# Minibinder substitutions against an Acidimicrobiia Rrf2 family regulator

A tryptophan on a helix rich in alanine and leucine marks the binding site on the target, an Rrf2 family transcriptional regulator from an Acidimicrobiia bacterium. The binder is a 63-residue minibinder with two helices. All structures and binding outcomes here are computed, and none is measured.

Target sequence: MRLELTSRTDLALRALRSLHDAGTRVKRADLAAELDTTPDFLARVVAPLVRQKWVTSERGPSGGYATDVSVASVSVFDLVAAIEGVPDESRCVLRSGPCDANERCALHDAWTRARNALTAELQTTRIID

Starting binder: DPESRFSEEDIERLVREFREEARIYMRLPGRAPNLSSEELEARVERLARPLLEELERLKRAQQ

Here is the predicted structure of the unmutated complex.
């Protein structure tokens, strides 16, 4: 996990919350200014949210972004997965590349249990209260 | 090498990385207004303790 990836997820969360609080469609440039980012970077971060159907995007003079009602049920895990992708569970924690399925990494079981505990915590946490 | 050993530094790095990731993700959704620093660290430690205990057991088994 890298700090850069966390910054994208943070911006996505702030965007969702700002749109939810607004209760209306917000222009990309206005939302970007509110979130202290560029319209182009915001669009990249919002694209996966539109793909998930948590945000709707409309073109034209009255267009912009708005949240869908489904955003109320989005967990932290759902958001992280949408922005960062699902972690590759086959990757070895000590070696570059995947763990050999026929040769278990000495730390594989411990790491898997720790990751499962973190994942479970994130799945029970909603992004909108 | 399937029987390659891991160093004490490998263990320390893995635990440090896990704790840092847990902190980042638990603060990410804006839950900070409802979680004191003490509550956050307690949750991070709760998640990390099984990993620590398992790694210590594996380290001793290497000797």
């Amino acid at each position: 996990m890298r700090l850069e990836l966390t910054s994208r997820t943070d911006l996505a969360l702030r965007a969702l919350r700002s749109l939810h609080d607004a209760g209306t469609r917000v222009k990309r440039a206005d939302l970007a200014a509110e979130l202290d980012t560029t319209p182009d970077f915001l669009a990249r971060v919002v694209a996966p949210l539109v793909r998930q159907k948590w945000v709707t995007s409309e073109r034209g003079p009255s267009g912009g972004y708005a949240t869908d009602v489904s955003v109320a049920s989005v967990s932290v895990f759902d958001l992280v997965a949408a922005i960062e992708g699902v972690p590759d569970e086959s990757r070895c924690v000590l070696r570059s590349g995947p763990c050999d399925a026929n040769e278990r990494c000495a730390l594989h079981d411990a790491w898997t249990r720790a990751r499962n505990a973190l994942t479970a915590e994130l799945q029970t946490t909603r992004i909108i209260d | 090498d399937p029987e390659s050993r891991f160093s004490e530094e490998d263990i320390e790095r893995l635990v440090r990385e896990f704790r840092e990731e847990a902190r980042i993700y638990m603060r990410l959704p804006g839950r900070a207004p409802n979680l004191s620093s003490e509550e956050l660290e307690a949750r991070v430690e709760r998640l990390a303790r099984p990993l620590l205990e398992e790694l210590e057991r594996l380290k001793r088994a290497q000797q």

In the starting model, binder L14, F18 and L51 gather around target W111. The binder's first helix continues past target L118 toward T9 and V76, while its second follows the target helix from A106 to E121. Each candidate carries one or two substitutions and is compared with the parent, the best design so far.

## Candidate 1: P29V

For P29V, the predicted effect on binding is favorable. In the first helix, the proline rests against target V76, whereas the valine meets T125. Elsewhere, binder R13 gains a hydrogen bond to the backbone of target V93, and binder L14 leaves target L94. Valine restores a backbone NH while keeping the position nonpolar, which may let the helix settle better. P29V is carried forward.

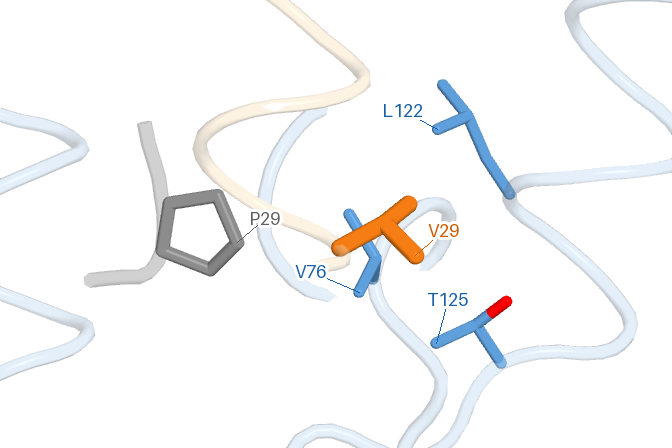
P29V beside target V76, L122 and T125, with the old binder laid onto the new pose, the old side chain gray, the new one orange and target residues blue. Only one of the repeated predictions is pictured each time, with dashes for its possible hydrogen bonds; the description keeps to bonds found in a majority of the models.

## Candidate 2: L51V

L51V is predicted to make the binder hold the target less well. From the second helix, the leucine spans target A110, W111 and A114, but the valine reaches only A114. Two alanines leave room beside the tryptophan, and the shorter side chain probably underfills it. A new contact between binder R31 and target D10 does not compensate, and the parent stands.

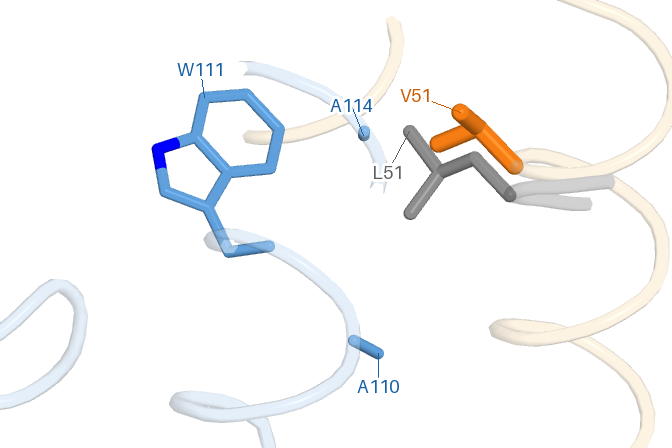
L51V with target A110, W111 and A114.

## Candidate 3: E3R/Y25R

Modeling suggests that the binder gains affinity with E3R/Y25R. In the first helix, Y25 lies against target L3, V80, L118 and L122. R25 keeps the last three and adds a salt bridge to target E84, although it also approaches the like-charged target R2. In the binder's N-terminal loop, E3 only grazes target E103, and R3 finds no stable partner.

Arginine plausibly suits position 25 because its hydrocarbon stem covers nonpolar surface while its tip reaches an acid. Neither substitution is tested alone, so the credit stays with the pair, and both enter the parent.

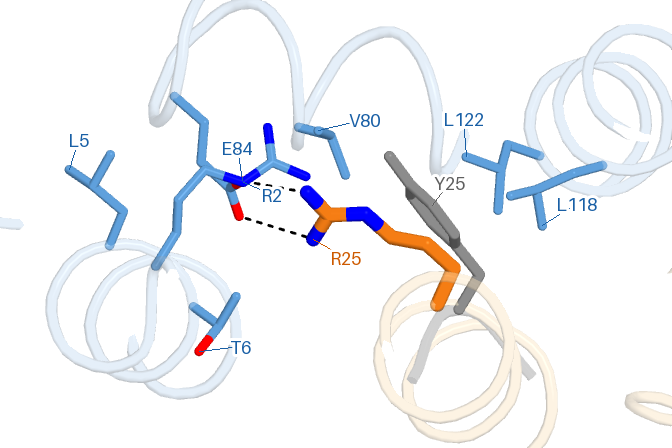
Y25R among target R2, L5, T6, V80, E84, L118 and L122.

## Candidate 4: V29H/L51F

The binder bearing V29H/L51F underperforms the parent in predicted binding. H29 keeps the valine's contact with target T125 and adds a hydrogen bond to it. F51 touches target W111 as well as A110 and A114, the two that leucine reaches in this parent. Binder R25 and R31 also move away from target arginines. These apparently helpful changes do not explain the decline, and the pair is dropped.

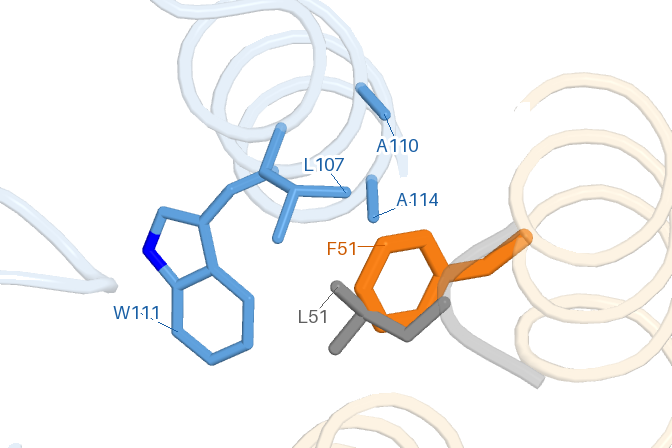
L51F with target L107, A110, W111 and A114.

## Candidate 5: E21T/A32G

With E21T/A32G, the binder is expected to be about as tight as the parent. Binder E21, in the first helix, forms a salt bridge with target R2, while T21 merely brushes L118. At the end of that helix, glycine gives up the alanine's faint contacts with target R17 and D129. Binder L28 gains a contact with target L13, which may offset the lost bridge. The parent is unchanged.

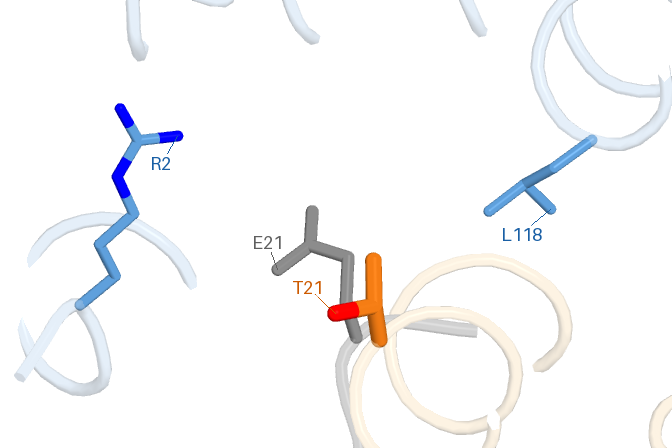
E21T near target R2 and L118.

## Candidate 6: R46L

For R46L, the computed effect on binding is neutral. The arginine, in the second helix, pairs with target E121, and the leucine makes no lasting contact. Binder R43 takes up a salt bridge with the same glutamate, probably covering the loss, while binder E54 slips off target A110. The substitution is not kept.

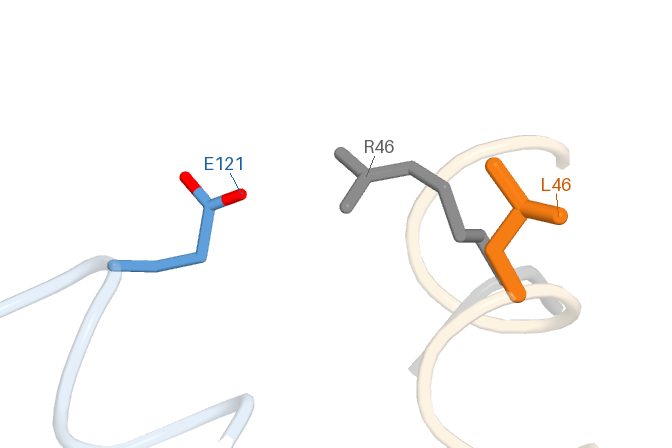
R46L opposite target E121.

## Candidate 7: L14V

L14V leaves predicted binding essentially unchanged. This first-helix leucine touches target V93, L107 and W111. Valine keeps L107 and exchanges the others for L94, which binder R13 now also contacts. The nonpolar patch seems able to accommodate either aliphatic side chain, and the parent retains L14.

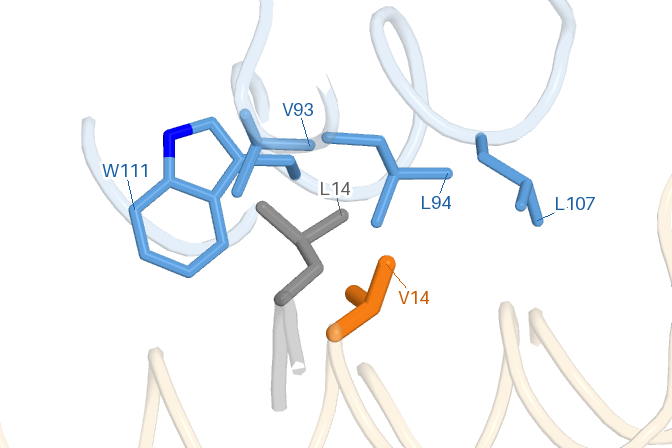
L14V among target V93, L94, L107 and W111.

## Candidate 8: R5Y/F18Q

Modeling suggests a large loss of affinity with R5Y/F18Q. In the first helix, F18 covers target W111, A114 and L118. Glutamine retains only A114, to whose backbone it hydrogen bonds, and binder L14 also loses target W111. In the loop, tyrosine gives up the contact of binder R5 with target E103.

Replacing an aromatic ring with an amide at the nonpolar center of the site is the likelier cause, although R5Y may contribute. Several new contacts elsewhere do not rescue the pair, which is discarded.

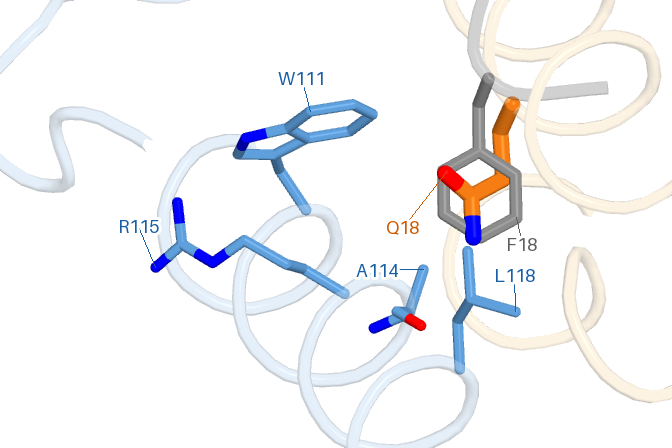
F18Q with target W111, A114, R115 and L118.

## Candidate 9: E21Q

The binder bearing E21Q falls short of the parent in modeled affinity. Glutamine has nearly the shape of glutamate but no charge, and the salt bridge to target R2 dwindles to slight contact with R2 and L118. Binder E17 pairs with target R2 instead, without restoring the predicted binding. The charge at position 21 appears useful, though the neutral E21T/A32G result shows that its loss is not always costly. E21 stays.

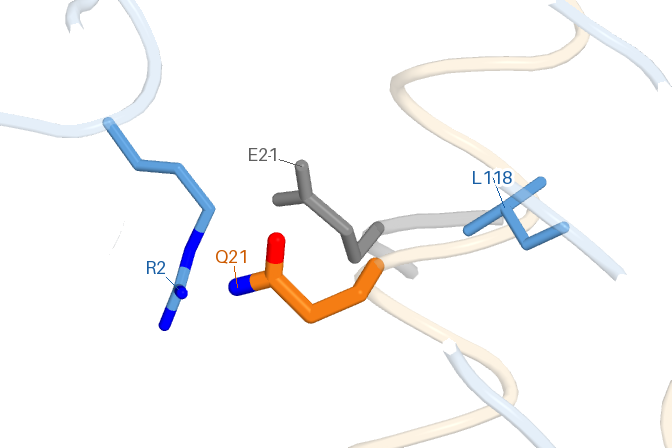
E21Q near target R2 and L118.

## Candidate 10: I11L

With I11L, the binder is predicted to be as tight as the parent. The isoleucine, early in the first helix, has no consistent target contact, whereas leucine reaches target L107. Binder F6 already touches that residue in the starting model, so further coverage may add little. I11L is not adopted.

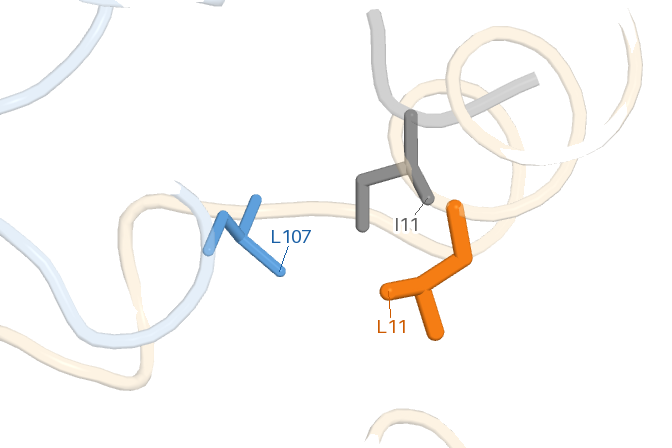
I11L beside target L107.

## Candidate 11: L51F

For L51F alone, the predicted effect on binding is favorable. The phenylalanine keeps the leucine's contacts with target A110 and A114 and extends to W111, while binder R31 moves away from the like-charged target R17. Taken with L51V, this suggests that the space over the two alanines rewards a large nonpolar side chain.

Because candidate 4 has the same parent, its decline now points to V29H, at least in combination with F51, despite the histidine's hydrogen bond. L51F is carried forward.

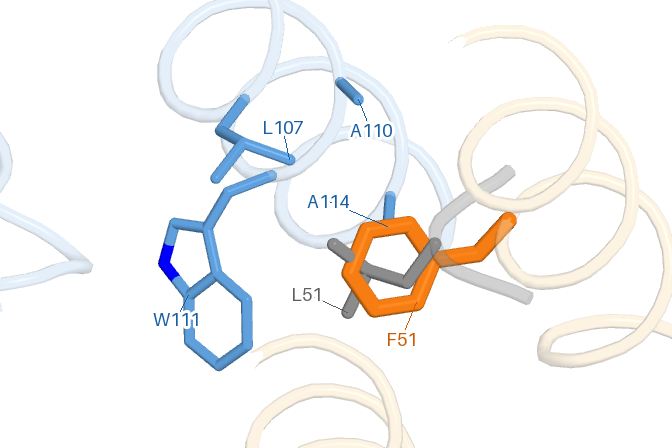
L51F against target L107, A110, W111 and A114.

## Candidate 12: F6Y/L58F

F6Y/L58F is predicted to weaken binding greatly. In the loop, Y6 keeps the phenylalanine's contact with target L107 and adds L94. Late in the second helix, F58 touches target A106, as the leucine does. The contacts do not account for so large a drop. An awkwardly placed hydroxyl or a crowded ring is possible, but the two cannot be separated, and neither substitution is kept.

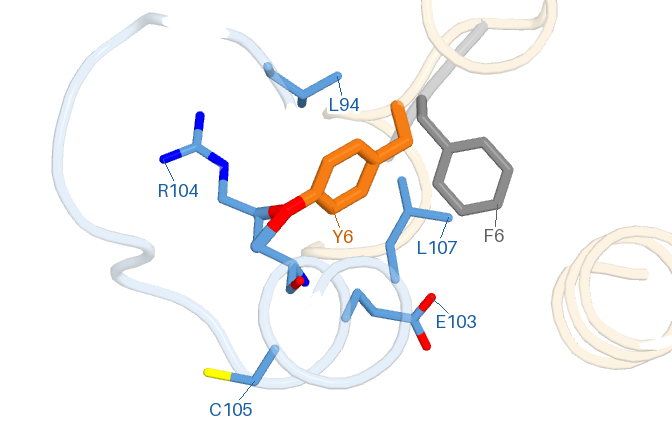
F6Y with target L94, E103, R104, C105 and L107.

## Candidate 13: E21Y

Modeling suggests that the binder loses affinity with E21Y. Tyrosine trades the salt bridge to target R2 for packing against R115 and L118. Binder M26 also shifts from target E121 to L118, while binder F18 loses target L118 and binder R25 loses target V80. The ring seems to disturb its neighbors as well as removing a charge pair, and the parent stands.

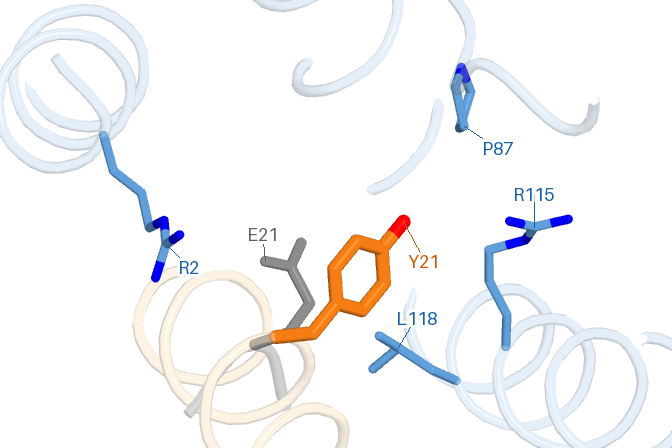
E21Y among target R2, P87, R115 and L118.

## Candidate 14: R46L

The binder bearing R46L, now in the F51 background, matches the parent in predicted binding. This time neither arginine nor leucine holds a persistent target contact. Together with candidate 6, this suggests that the salt bridge from position 46 to target E121 is intermittent and dispensable. R46 remains.

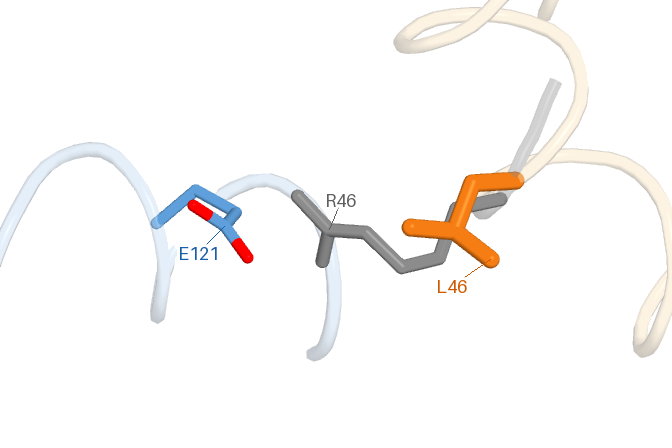
R46L near target E121.

## Candidate 15: E21I/L28S

With E21I/L28S, the binder is expected to be much looser than the parent. I21 touches target W111 but cannot form the salt bridge to R2. Farther along the first helix, L28 sits against target T9 and V76, whereas serine scarcely reaches target D10 and L13. The drop exceeds those seen with other replacements of E21, which hints that the leucine's packing matters, but L28S is not tested alone. The pair is dropped.

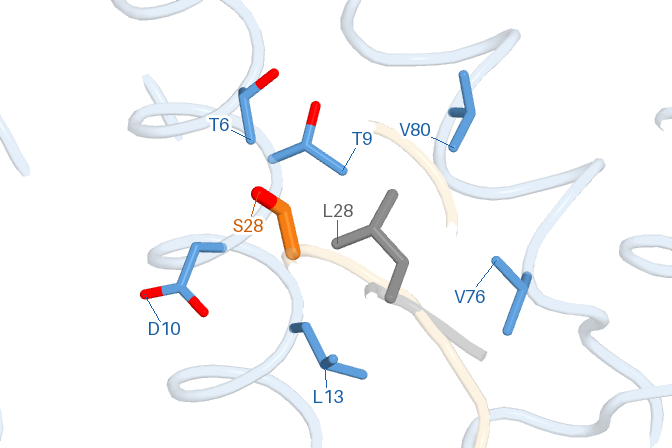
L28S with target T6, T9, D10, L13, V76 and V80.

## Candidate 16: A32P/P33A

For A32P/P33A, the predicted effect on binding is favorable. The pair moves a proline one position earlier at the end of the first helix. A32 only skims target R17, while P32 lies against target R126 and I127. Position 33 stays clear of the target in both forms, and binder V29 gains a contact with target L122. The relocated ring may add packing and reshape the helix end, although the effect belongs to the two substitutions together. Both are carried forward.

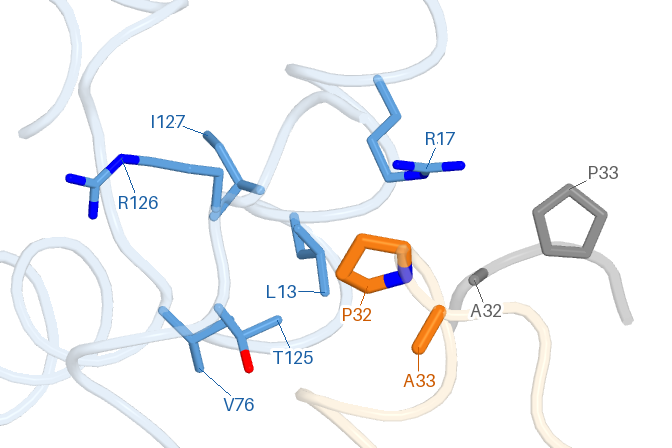
A32P/P33A with target L13, R17, V76, T125, R126 and I127.

## The final design

The best design overall is candidate 16, which carries E3R, Y25R, P29V, A32P, P33A and L51F. It is predicted to bind far better than the starting binder, and its interface is modeled with confidence. In this model, binder R3 forms a salt bridge with target E103, and binder R31 forms one with target D10 despite lying near target R14.

Final binder: DPRSRFSEEDIERLVREFREEARIRMRLVGRPANLSSEELEARVERLARPFLEELERLKRAQQ

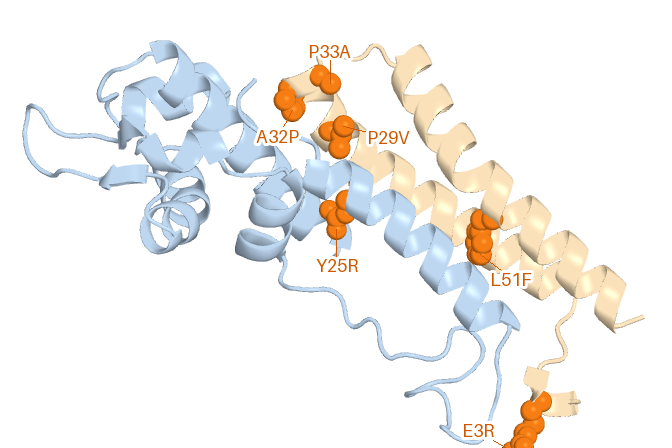
The final complex, with the target pale blue, the binder pale orange and side chains that differ from the start shown as orange spheres.

## What the target favors

The predictions favor large nonpolar side chains over target A110, W111, A114 and L118, supplied by phenylalanines at binder positions 18 and 51. Beside them, binder position 14 accepts leucine or valine. Toward the end of the first helix, the favored arrangement places L28 against target T9, L13 and V76, V29 against target L122 and T125, and P32, followed by A33, against target R126 and I127.

Around this nonpolar surface, the models favor complementary charges: binder E21 for target R2, and binder R25, introduced together with R3, for target E84. Binder positions 11 and 46 tolerate leucine without benefit.

The predictions argue against shrinking position 51, placing histidine at 29, or replacing E21 with glutamine or tyrosine. The largest losses accompany small or polar replacements of F18 and L28 and the enlargement of F6 and L58, each seen only in a double substitution. An added contact or hydrogen bond does not by itself signal tighter predicted binding.